# Fitting a nanobody to a histidine kinase

How can a protein grip a surface that mixes exposed backbone, nonpolar patches and charged side chains? Covering nonpolar atoms is favorable, but polar groups that lose their water need new partners. Here that surface belongs to a histidine kinase from an Actinomycetes bacterium, and the binder is a 113-residue nanobody. All structures and binding effects are computational predictions rather than measurements.

Target sequence: MIRDIRLEVEELSTLTAELVDLATDQVQSAEQIGTVDLLALTRDVAQRARRRSGRTIDVSDGGGNSIDGFSNQLLRAVSNLVDNAIKYSPAGSSIEISVDGGSVRVRDHGPGIAEKDLPHIFERFYRSIDARSAPGSGLGLAIVADAVSRHQGTVFAANAPDGGAIVGFDLPEP

Starting nanobody: QVQLVESGGGLVQPGRSLRLSCAASGYILNIGEMAWYRQAPGKQRELVASITSTGRIKYADSVKGRFTISRDNGKNTVYLQMNSLKPEDTAVYYCNVGYDAYWGQGTQVTVSS

Co-folded model of the target and the binder:
Amino acid sequence: MIRDIRLEVEELSTLTAELVDLATDQVQSAEQIGTVDLLALTRDVAQRARRRSGRTIDVSDGGGNSIDGFSNQLLRAVSNLVDNAIKYSPAGSSIEISVDGGSVRVRDHGPGIAEKDLPHIFERFYRSIDARSAPGSGLGLAIVADAVSRHQGTVFAANAPDGGAIVGFDLPEP
Amino acid sequence: QVQLVESGGGLVQPGRSLRLSCAASGYILNIGEMAWYRQAPGKQRELVASITSTGRIKYADSVKGRFTISRDNGKNTVYLQMNSLKPEDTAVYYCNVGYDAYWGQGTQVTVSS
């Protein structure tokens, strides 16, 4: 009973933080656009994720140029992609991230995304039947979609042929 | 499930042109990058050209100036216009979408000397 209440409080805390992030991104639309090196940003996100999760996370450089954007919004977007990959893939499995200019791709080795869920995974509060047993509010990928939209980009998701999901975004380059 | 339908391959003389197309169908949330790869007999598969959903294009050095990639996001279709074809362009050409997620069966392009 006490353990169940603590888990529910932790879920509410996660939901509250994600709602604040979404509201903060909307208010921060007046923030100054800067030059963002997505590769450097992604390497920083990956390093932090390795420390907290113990996972093998590989970041590859596909080339390309820096983009114009809001670095804190893109940091949150990449962080949410990586957190999603960690959450829904087996412990001990690897995660591969590819950065190519304005494009970021995160590959996991989990169960993939059911075809019926693919149109909805970026919607606020959406959780598939298979994901309902895991912690989360269904806002993480919505935060990604919001940040990407503010950069005139496109989110995408696919299933890898050998299993797992590929989730990411393309941003316009200057 | 995603299906890729490639077309436009064939046998042509050096200096001529071909236009490849690849249409993706099925349950897809924004395909992302679309690409053409090729594999000649006895060689590894190599990137020929790629284009992202936002229009960022890459070409292999060997095809720059001769080949043009384009896409129609409304039809989930990628095209490869191949001009000034050479015998060394002979290969099976593969459509790839979704950053390695989905591959076509390949279409043969043969440039006869």
């Amino acid at each position: 009973m006490i353990r169940d209440i603590r888990l529910e409080v932790e879920e509410l805390s996660t939901l509250t933080a994600e709602l604040v992030d979404l509201a903060t991104d909307q208010v921060q639309s007046a923030e100054q656009i800067g030059t963002v090196d997505l590769l450097a940003l992604t390497r920083d996100v990956a390093q932090r994720a390795r420390r907290r999760s113990g996972r093998t996370i590989d970041v590859s450089d596909g080339g390309g140029n820096s983009i114009d954007g809001f670095s804190n919004q893109l940091l949150r977007a990449v962080s949410n992609l990586v957190d999603n990959a960690i959450k829904y893939s087996p412990a001990g499995s690897s995660i591969e991230i590819s950065v190519d200019g304005g494009s970021v791709r995160v590959r996991d080795h989990g169960p993939g995304i059911a075809e019926k869920d693919l149109p909805h995974i970026f919607e606020r509060f959406y959780r598939s039947i298979d994901a309902r047993s895991a912690p989360g509010s269904g806002l993480g990928l919505a935060i990604v979609a919001d940040a990407v939209s503010r950069h005139q980009g496109t989110v995408f998701a696919a299933n890898a042929p050998d299993g797992g999901a590929i989730v990411g975004f393309d941003l316009p380059e200057p | 499930q995603v299906q890729l339908v490639e077309s436009g391959g064939g046998l042509v003389q050096p200096g001529r042109s071909l236009r490849l197309s690849c249409a993706a169908s099925g349950y897809i949330l924004n395909i992302g990058e679309m690409a053409w790869y090729r594999q000649a007999p006895g060689k590894q598969r190599e990137l020929v050209a790629s284009i992202t959903s936002t229009g960022r294009i890459k070409y292999a050095d060997s095809v720059k100036g001769r080949f043009t990639i384009s896409r129609d996001n409304g039809k989930n279709t990628v095209y490869l216009q191949m001009n000034s074809l050479k015998p060394e362009d002979t290969a099976v050409y593969y459509c790839n979408v979704g950053y390695d997620a989905y591959w076509g069966q390949g279409t043969q392009v043969t440039v006869s000397s």

Numbering is sequential along each chain, without an antibody scheme. Each candidate is compared with the parent sequence, the best design so far, and every change is in the binder.

## 1. Y27H/G32S

In CDR1, Tyr27 rests against target Glu115, while Gly32 grazes target Phe156 and Asp170. Together the changes are predicted to weaken binding, and the parent stays. The candidate has no reliable pose, and neither change can be blamed alone.

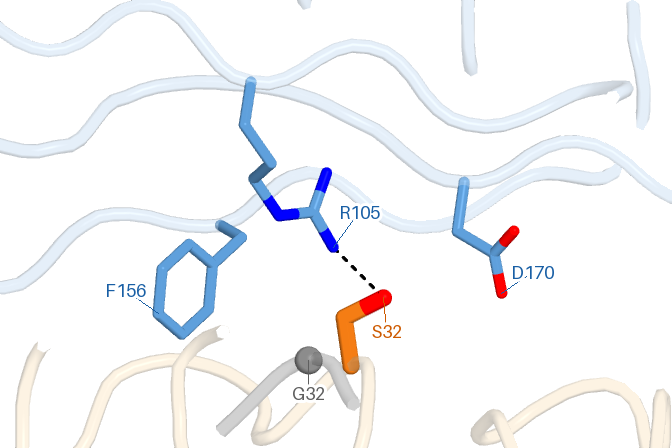
G32S near target Arg105, Phe156 and Asp170, with the old residue gray, the new one orange and target residues blue. Each close-up shows one of several predicted models, with close polar atoms joined by dashes; the discussion ignores those that don't recur across predictions.

## 2. R56Y

Arg56 in CDR2 forms salt bridges with target Asp100 and Glu173. With tyrosine, computed binding drops sharply, so arginine stays. No dependable pose emerges; perhaps a rigid ring fits poorly between these acidic groups.

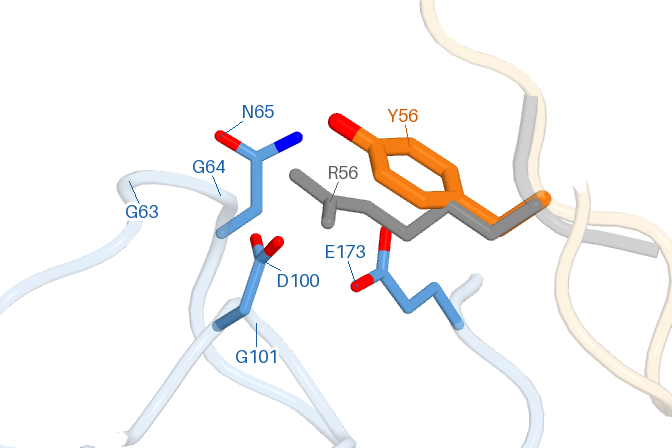
R56Y laid onto the parent's pose, near target Asp100, Gly101 and Glu173.

## 3. K58V

CDR2's Lys58 makes a salt bridge with target Asp100 and a hydrogen bond to the backbone of target Gly62. The candidate scores far below the parent and is dropped. Its placement is uncertain, but valine's short, uncharged side chain can supply neither interaction, which probably explains the loss.

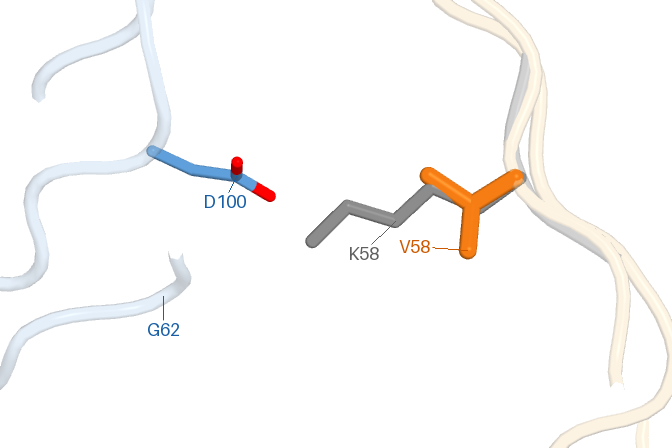
K58V laid onto the parent's pose, with target Gly62 and Asp100.

## 4. L29F

Leu29 in CDR1 lies against target Phe122. Phenylalanine is predicted to weaken binding greatly and is discarded. The complex cannot be modelled with confidence. Both residues are hydrophobic, so size or shape is the likely obstacle.

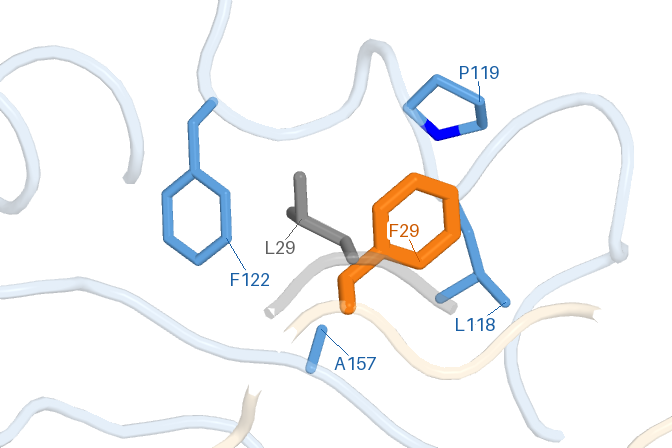
L29F laid onto the parent's pose, with target Leu118, Pro119, Phe122 and Ala157.

## 5. N30K/T54V

Asn30 in CDR1 touches target Thr154 and Phe156 and hydrogen-bonds to the Val155 backbone. Thr54 in CDR2 contacts target Asp170, Leu171 and Pro172, hydrogen-bonding to the Leu171 backbone.

Computed binding goes up, and both changes enter the parent sequence. Lys30 lies against target Val155, and Val54 against target Asp170 and Pro172. Nonpolar packing may outweigh the lost hydrogen bonds, though the two contributions cannot be separated.

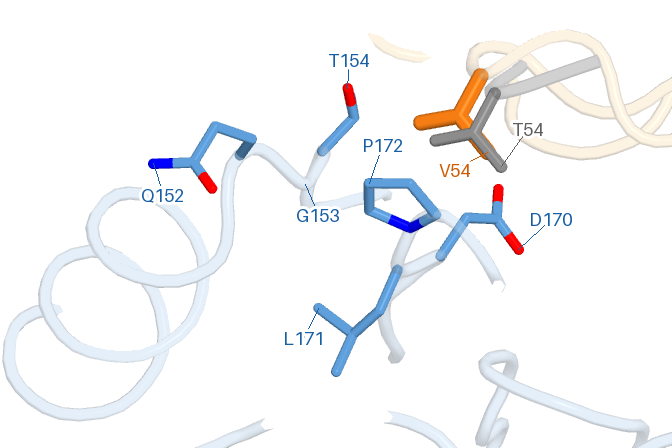
T54V beside target Asp170, Leu171 and Pro172.

## 6. S53W

Ser53 in CDR2 sits against target Thr154. Tryptophan scores far below it and is not kept. There is no trustworthy pose to inspect, but the large indole plausibly needs more room than this position offers.

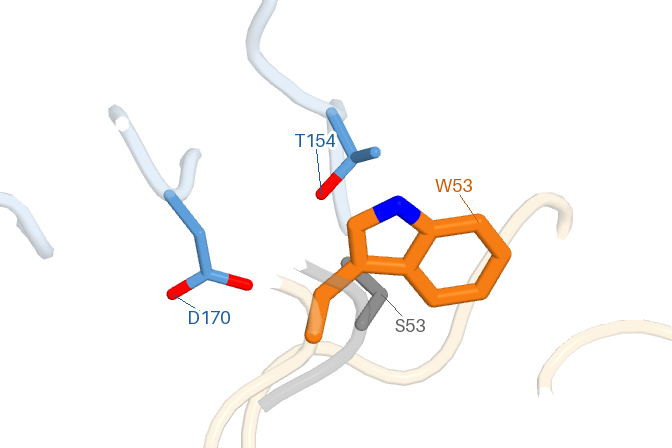
S53W with target Thr154 and Asp170.

## 7. S53K

The same serine, next to target Thr154, becomes lysine. Computed binding falls steeply, leaving the parent in place and the pose unresolved. Although target Asp170 is nearby, an opposite charge may be of little use on a side chain too long to fit.

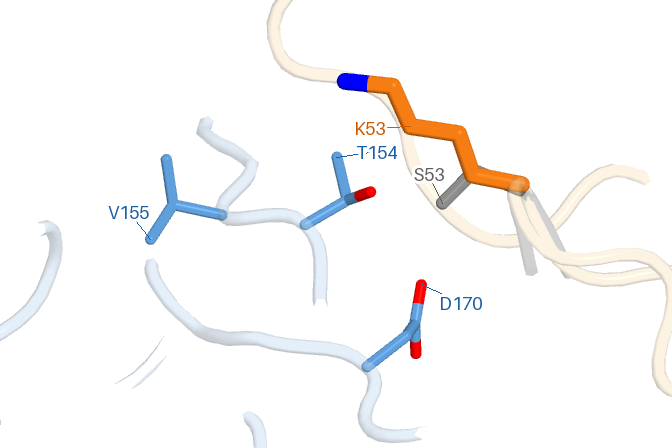
S53K laid onto the parent's pose, with target Thr154, Val155 and Asp170.

## 8. G98L

Gly98 in CDR3 only brushes target Ala158 and Ile166. Leucine is predicted to strengthen binding and is carried forward.

Leu98 packs against target Phe156, probably filling space that glycine leaves empty. CDR1 also adjusts: Ile28 meets target Ala158, while Leu29 contacts target Phe122 and forms a backbone-to-backbone hydrogen bond with target Ala157. In exchange, binder Gln1, Lys30 and Ser53 lose contacts with target Glu115, Val155 and Thr154, respectively.

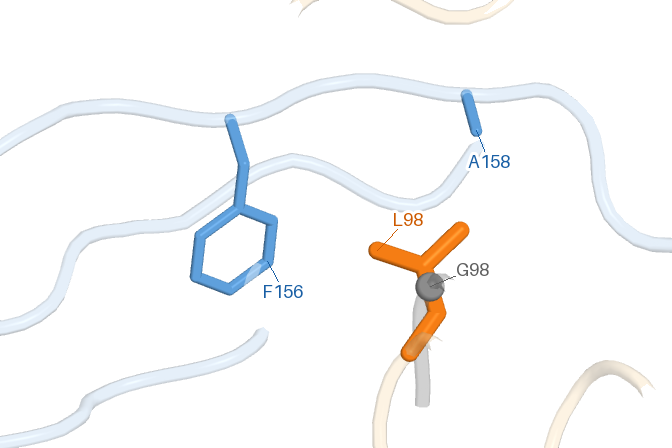
G98L with target Phe156 and Ala158.

## 9. A101D

Ala101 in CDR3 makes only glancing contact with target Arg105, Pro161 and Ile166. Aspartate sends computed binding far down, so alanine remains. No convincing pose is found. Stripping water from a carboxylate beside proline and isoleucine may cost more than the nearby arginine repays.

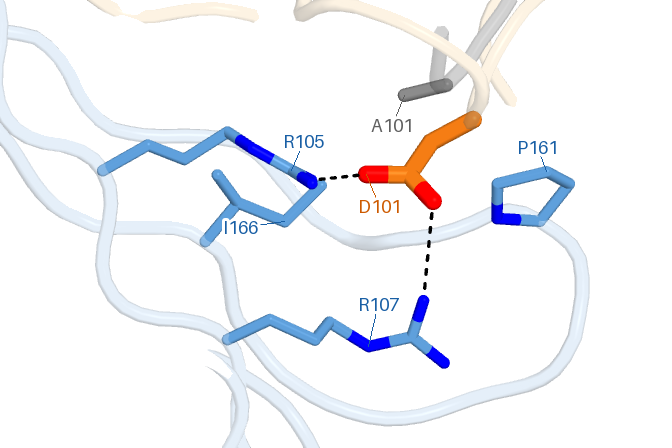
A101D among target Arg105, Arg107, Pro161 and Ile166.

## 10. V54T/D100E

Val54 now touches target Gly153, Asp170, Leu171 and Pro172, whereas the binder's own Asp100, in CDR3, has no lasting target contact. This candidate scores below the parent and is set aside.

Thr54 regains its hydrogen bond to the target Leu171 backbone but loses Gly153, and binder Glu100 finds no steady partner. Elsewhere, Tyr102 gains contact with target Asn159, while Leu29 and Arg56 lose packing against target Ala157 and Gly101. The result fits a preference for valine at 54, without isolating it.

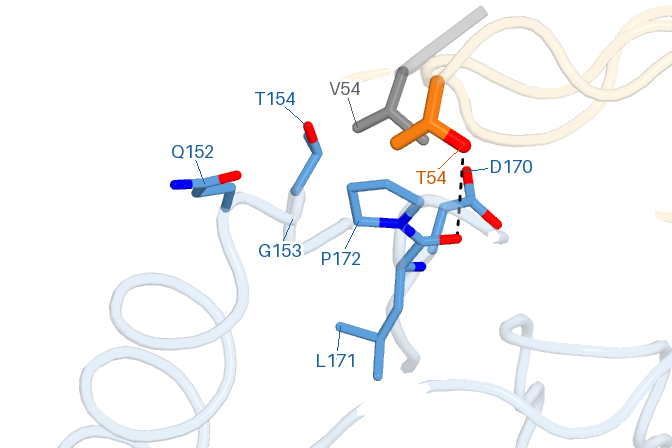
V54T near target Gly153, Asp170, Leu171 and Pro172.

## 11. V54L

Here only Val54 changes, in its seat against target Gly153 and Asp170 through Pro172. Leucine is predicted to weaken binding, so valine stays.

Leu54 keeps those contacts except Gly153. Ser53 also loses a backbone hydrogen bond to target Asp170, and Arg56 slips off target Gly101. The longer side chain may displace the loop, suggesting that hydrophobicity needs the matching shape.

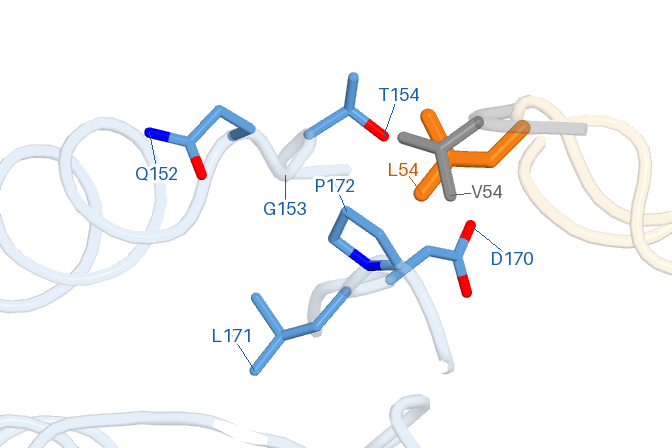
V54L near target Gly153, Asp170, Leu171 and Pro172.

## 12. Y27R

Tyr27 still leans on target Glu115. With arginine, the candidate scores far below the parent and is rejected. Its binding geometry is undetermined. Tyrosine's broad ring may matter more than a possible salt bridge, a reading also consistent with the earlier histidine candidate.

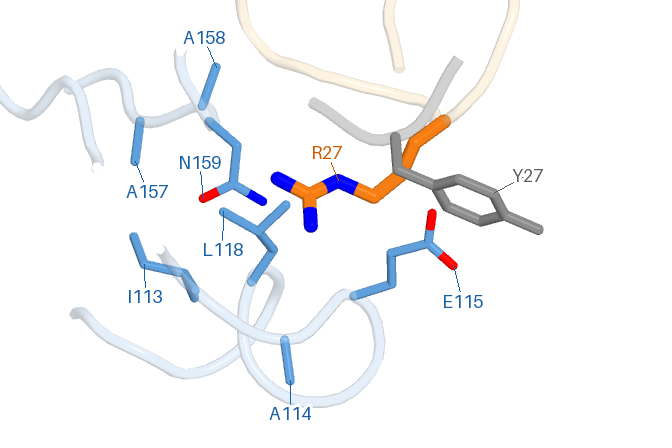
Y27R laid onto the parent's pose, near target Glu115, Leu118 and Asn159.

## 13. R56N

Arg56 at this stage touches target Gly101 and forms a salt bridge with target Glu173. Asparagine raises computed binding and joins the parent sequence.

Asn56 hydrogen-bonds to the backbone of target Leu171 and Glu173, and packs against Pro172 and Glu173. A compact amide seems to suit this stretch better than a long cation. Tyrosine's poor showing therefore probably reflects fit more than lost charge.

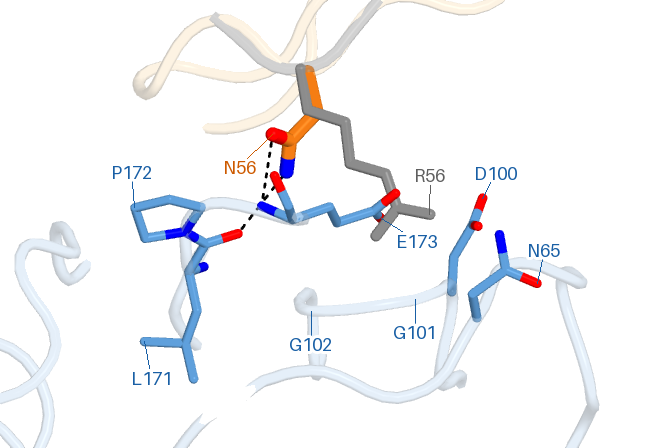
R56N with target Gly101, Leu171, Pro172 and Glu173.

## 14. S53V

Ser53 now hydrogen-bonds to target Asp170 through both its backbone and its side chain. Valine is predicted to weaken binding severely, and serine is retained. No credible pose results. Like tryptophan and lysine, valine adds bulk and removes the hydroxyl, and either could be responsible.

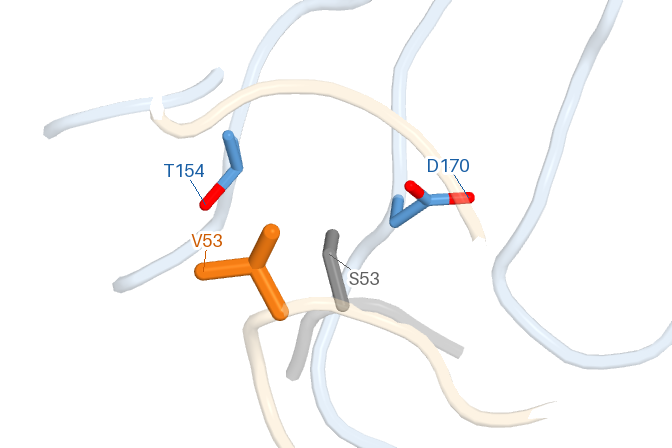
S53V with target Thr154 and Asp170.

## 15. Y99W

Tyr99 in CDR3 packs against target Arg105 and Phe156 and hydrogen-bonds to target Ser103 and Asp170. Tryptophan scores above it, giving a new parent.

Of those contacts, Trp99 keeps only the packing on Arg105. A larger ring may pair better with arginine's flat, charged head, but the contacts alone do not explain the gain.

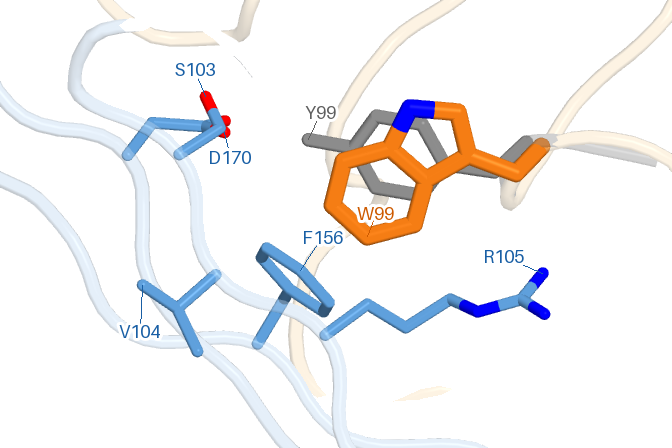
Y99W with target Ser103, Arg105, Phe156 and Asp170.

## 16. I28M

Ile28 in CDR1 rests on target Ala158. With methionine, computed binding is essentially unchanged, and isoleucine stays. Met28 touches the same alanine, so the flexible chain apparently offers an equivalent nonpolar contact.

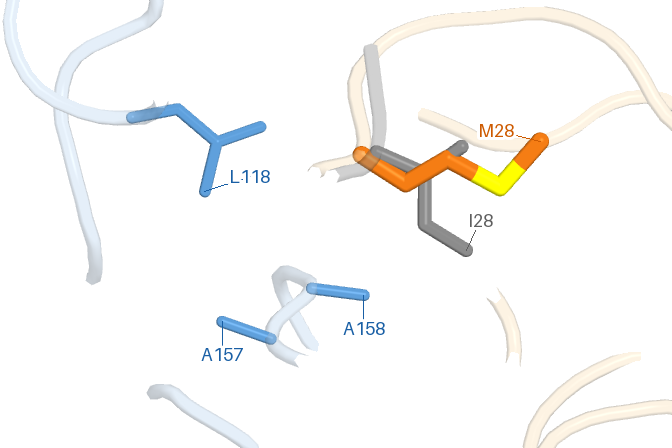
I28M with target Leu118, Ala157 and Ala158.

## 17. I28F

Ile28, still against target Ala158, becomes aromatic. The change is predicted to strengthen binding and is adopted. Phe28 keeps the Ala158 contact, and binder Leu98 gains one with target Ile166. The ring may help settle CDR1 and CDR3 together in a way the aliphatic chains do not.

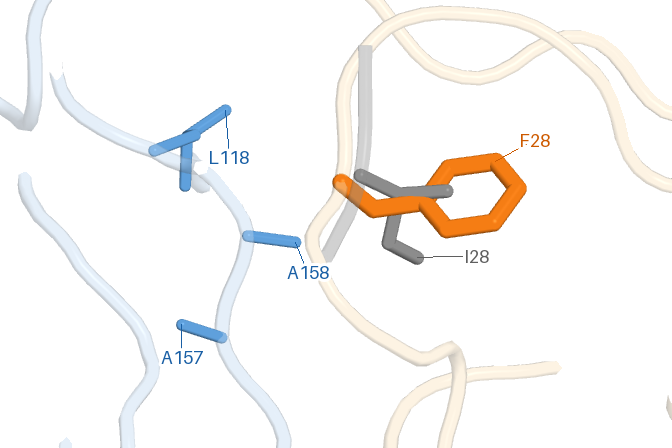
I28F with target Leu118, Ala157 and Ala158.

## What the predictions favor

The best design carries I28F/N30K/T54V/R56N/G98L/Y99W. It scores far above the starting nanobody, and its interface is predicted with confidence.

Final nanobody: QVQLVESGGGLVQPGRSLRLSCAASGYFLKIGEMAWYRQAPGKQRELVASITSVGNIKYADSVKGRFTISRDNGKNTVYLQMNSLKPEDTAVYYCNVLWDAYWGQGTQVTVSS

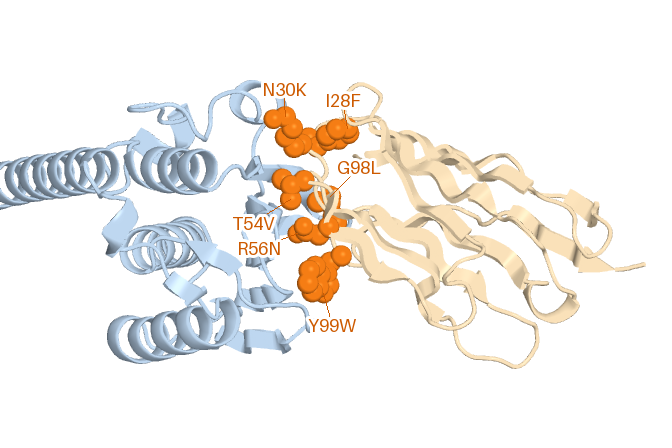
The final complex, with the target pale blue, the binder pale orange and side chains that differ from the start as orange spheres.

The predictions favor nonpolar cover over target Phe156, Ala158 and Ile166, supplied by binder Leu98 and Phe28, with Trp99 against target Arg105. CDR1 does best with Tyr27 on target Glu115 and Leu29 against target Pro119 and Phe122. Lys30 lies along target Thr154 to Phe156, though its own contribution is untested.

Along target Asp170 to Glu173, compact binder residues are preferred: serine at 53 to hydrogen-bond with Asp170, valine at 54 for packing, and asparagine at 56 to bond with the backbone. Position 58 favors lysine, which reaches target Asp100 and Gly62.

The predictions argue against enlarging binder positions 29, 53 or 54, placing a bulky ring at 56, or shortening Lys58 to a nonpolar residue. They also disfavor charges at 27, 53 and 101, even with an opposite charge nearby: on this surface, shape appears to come first.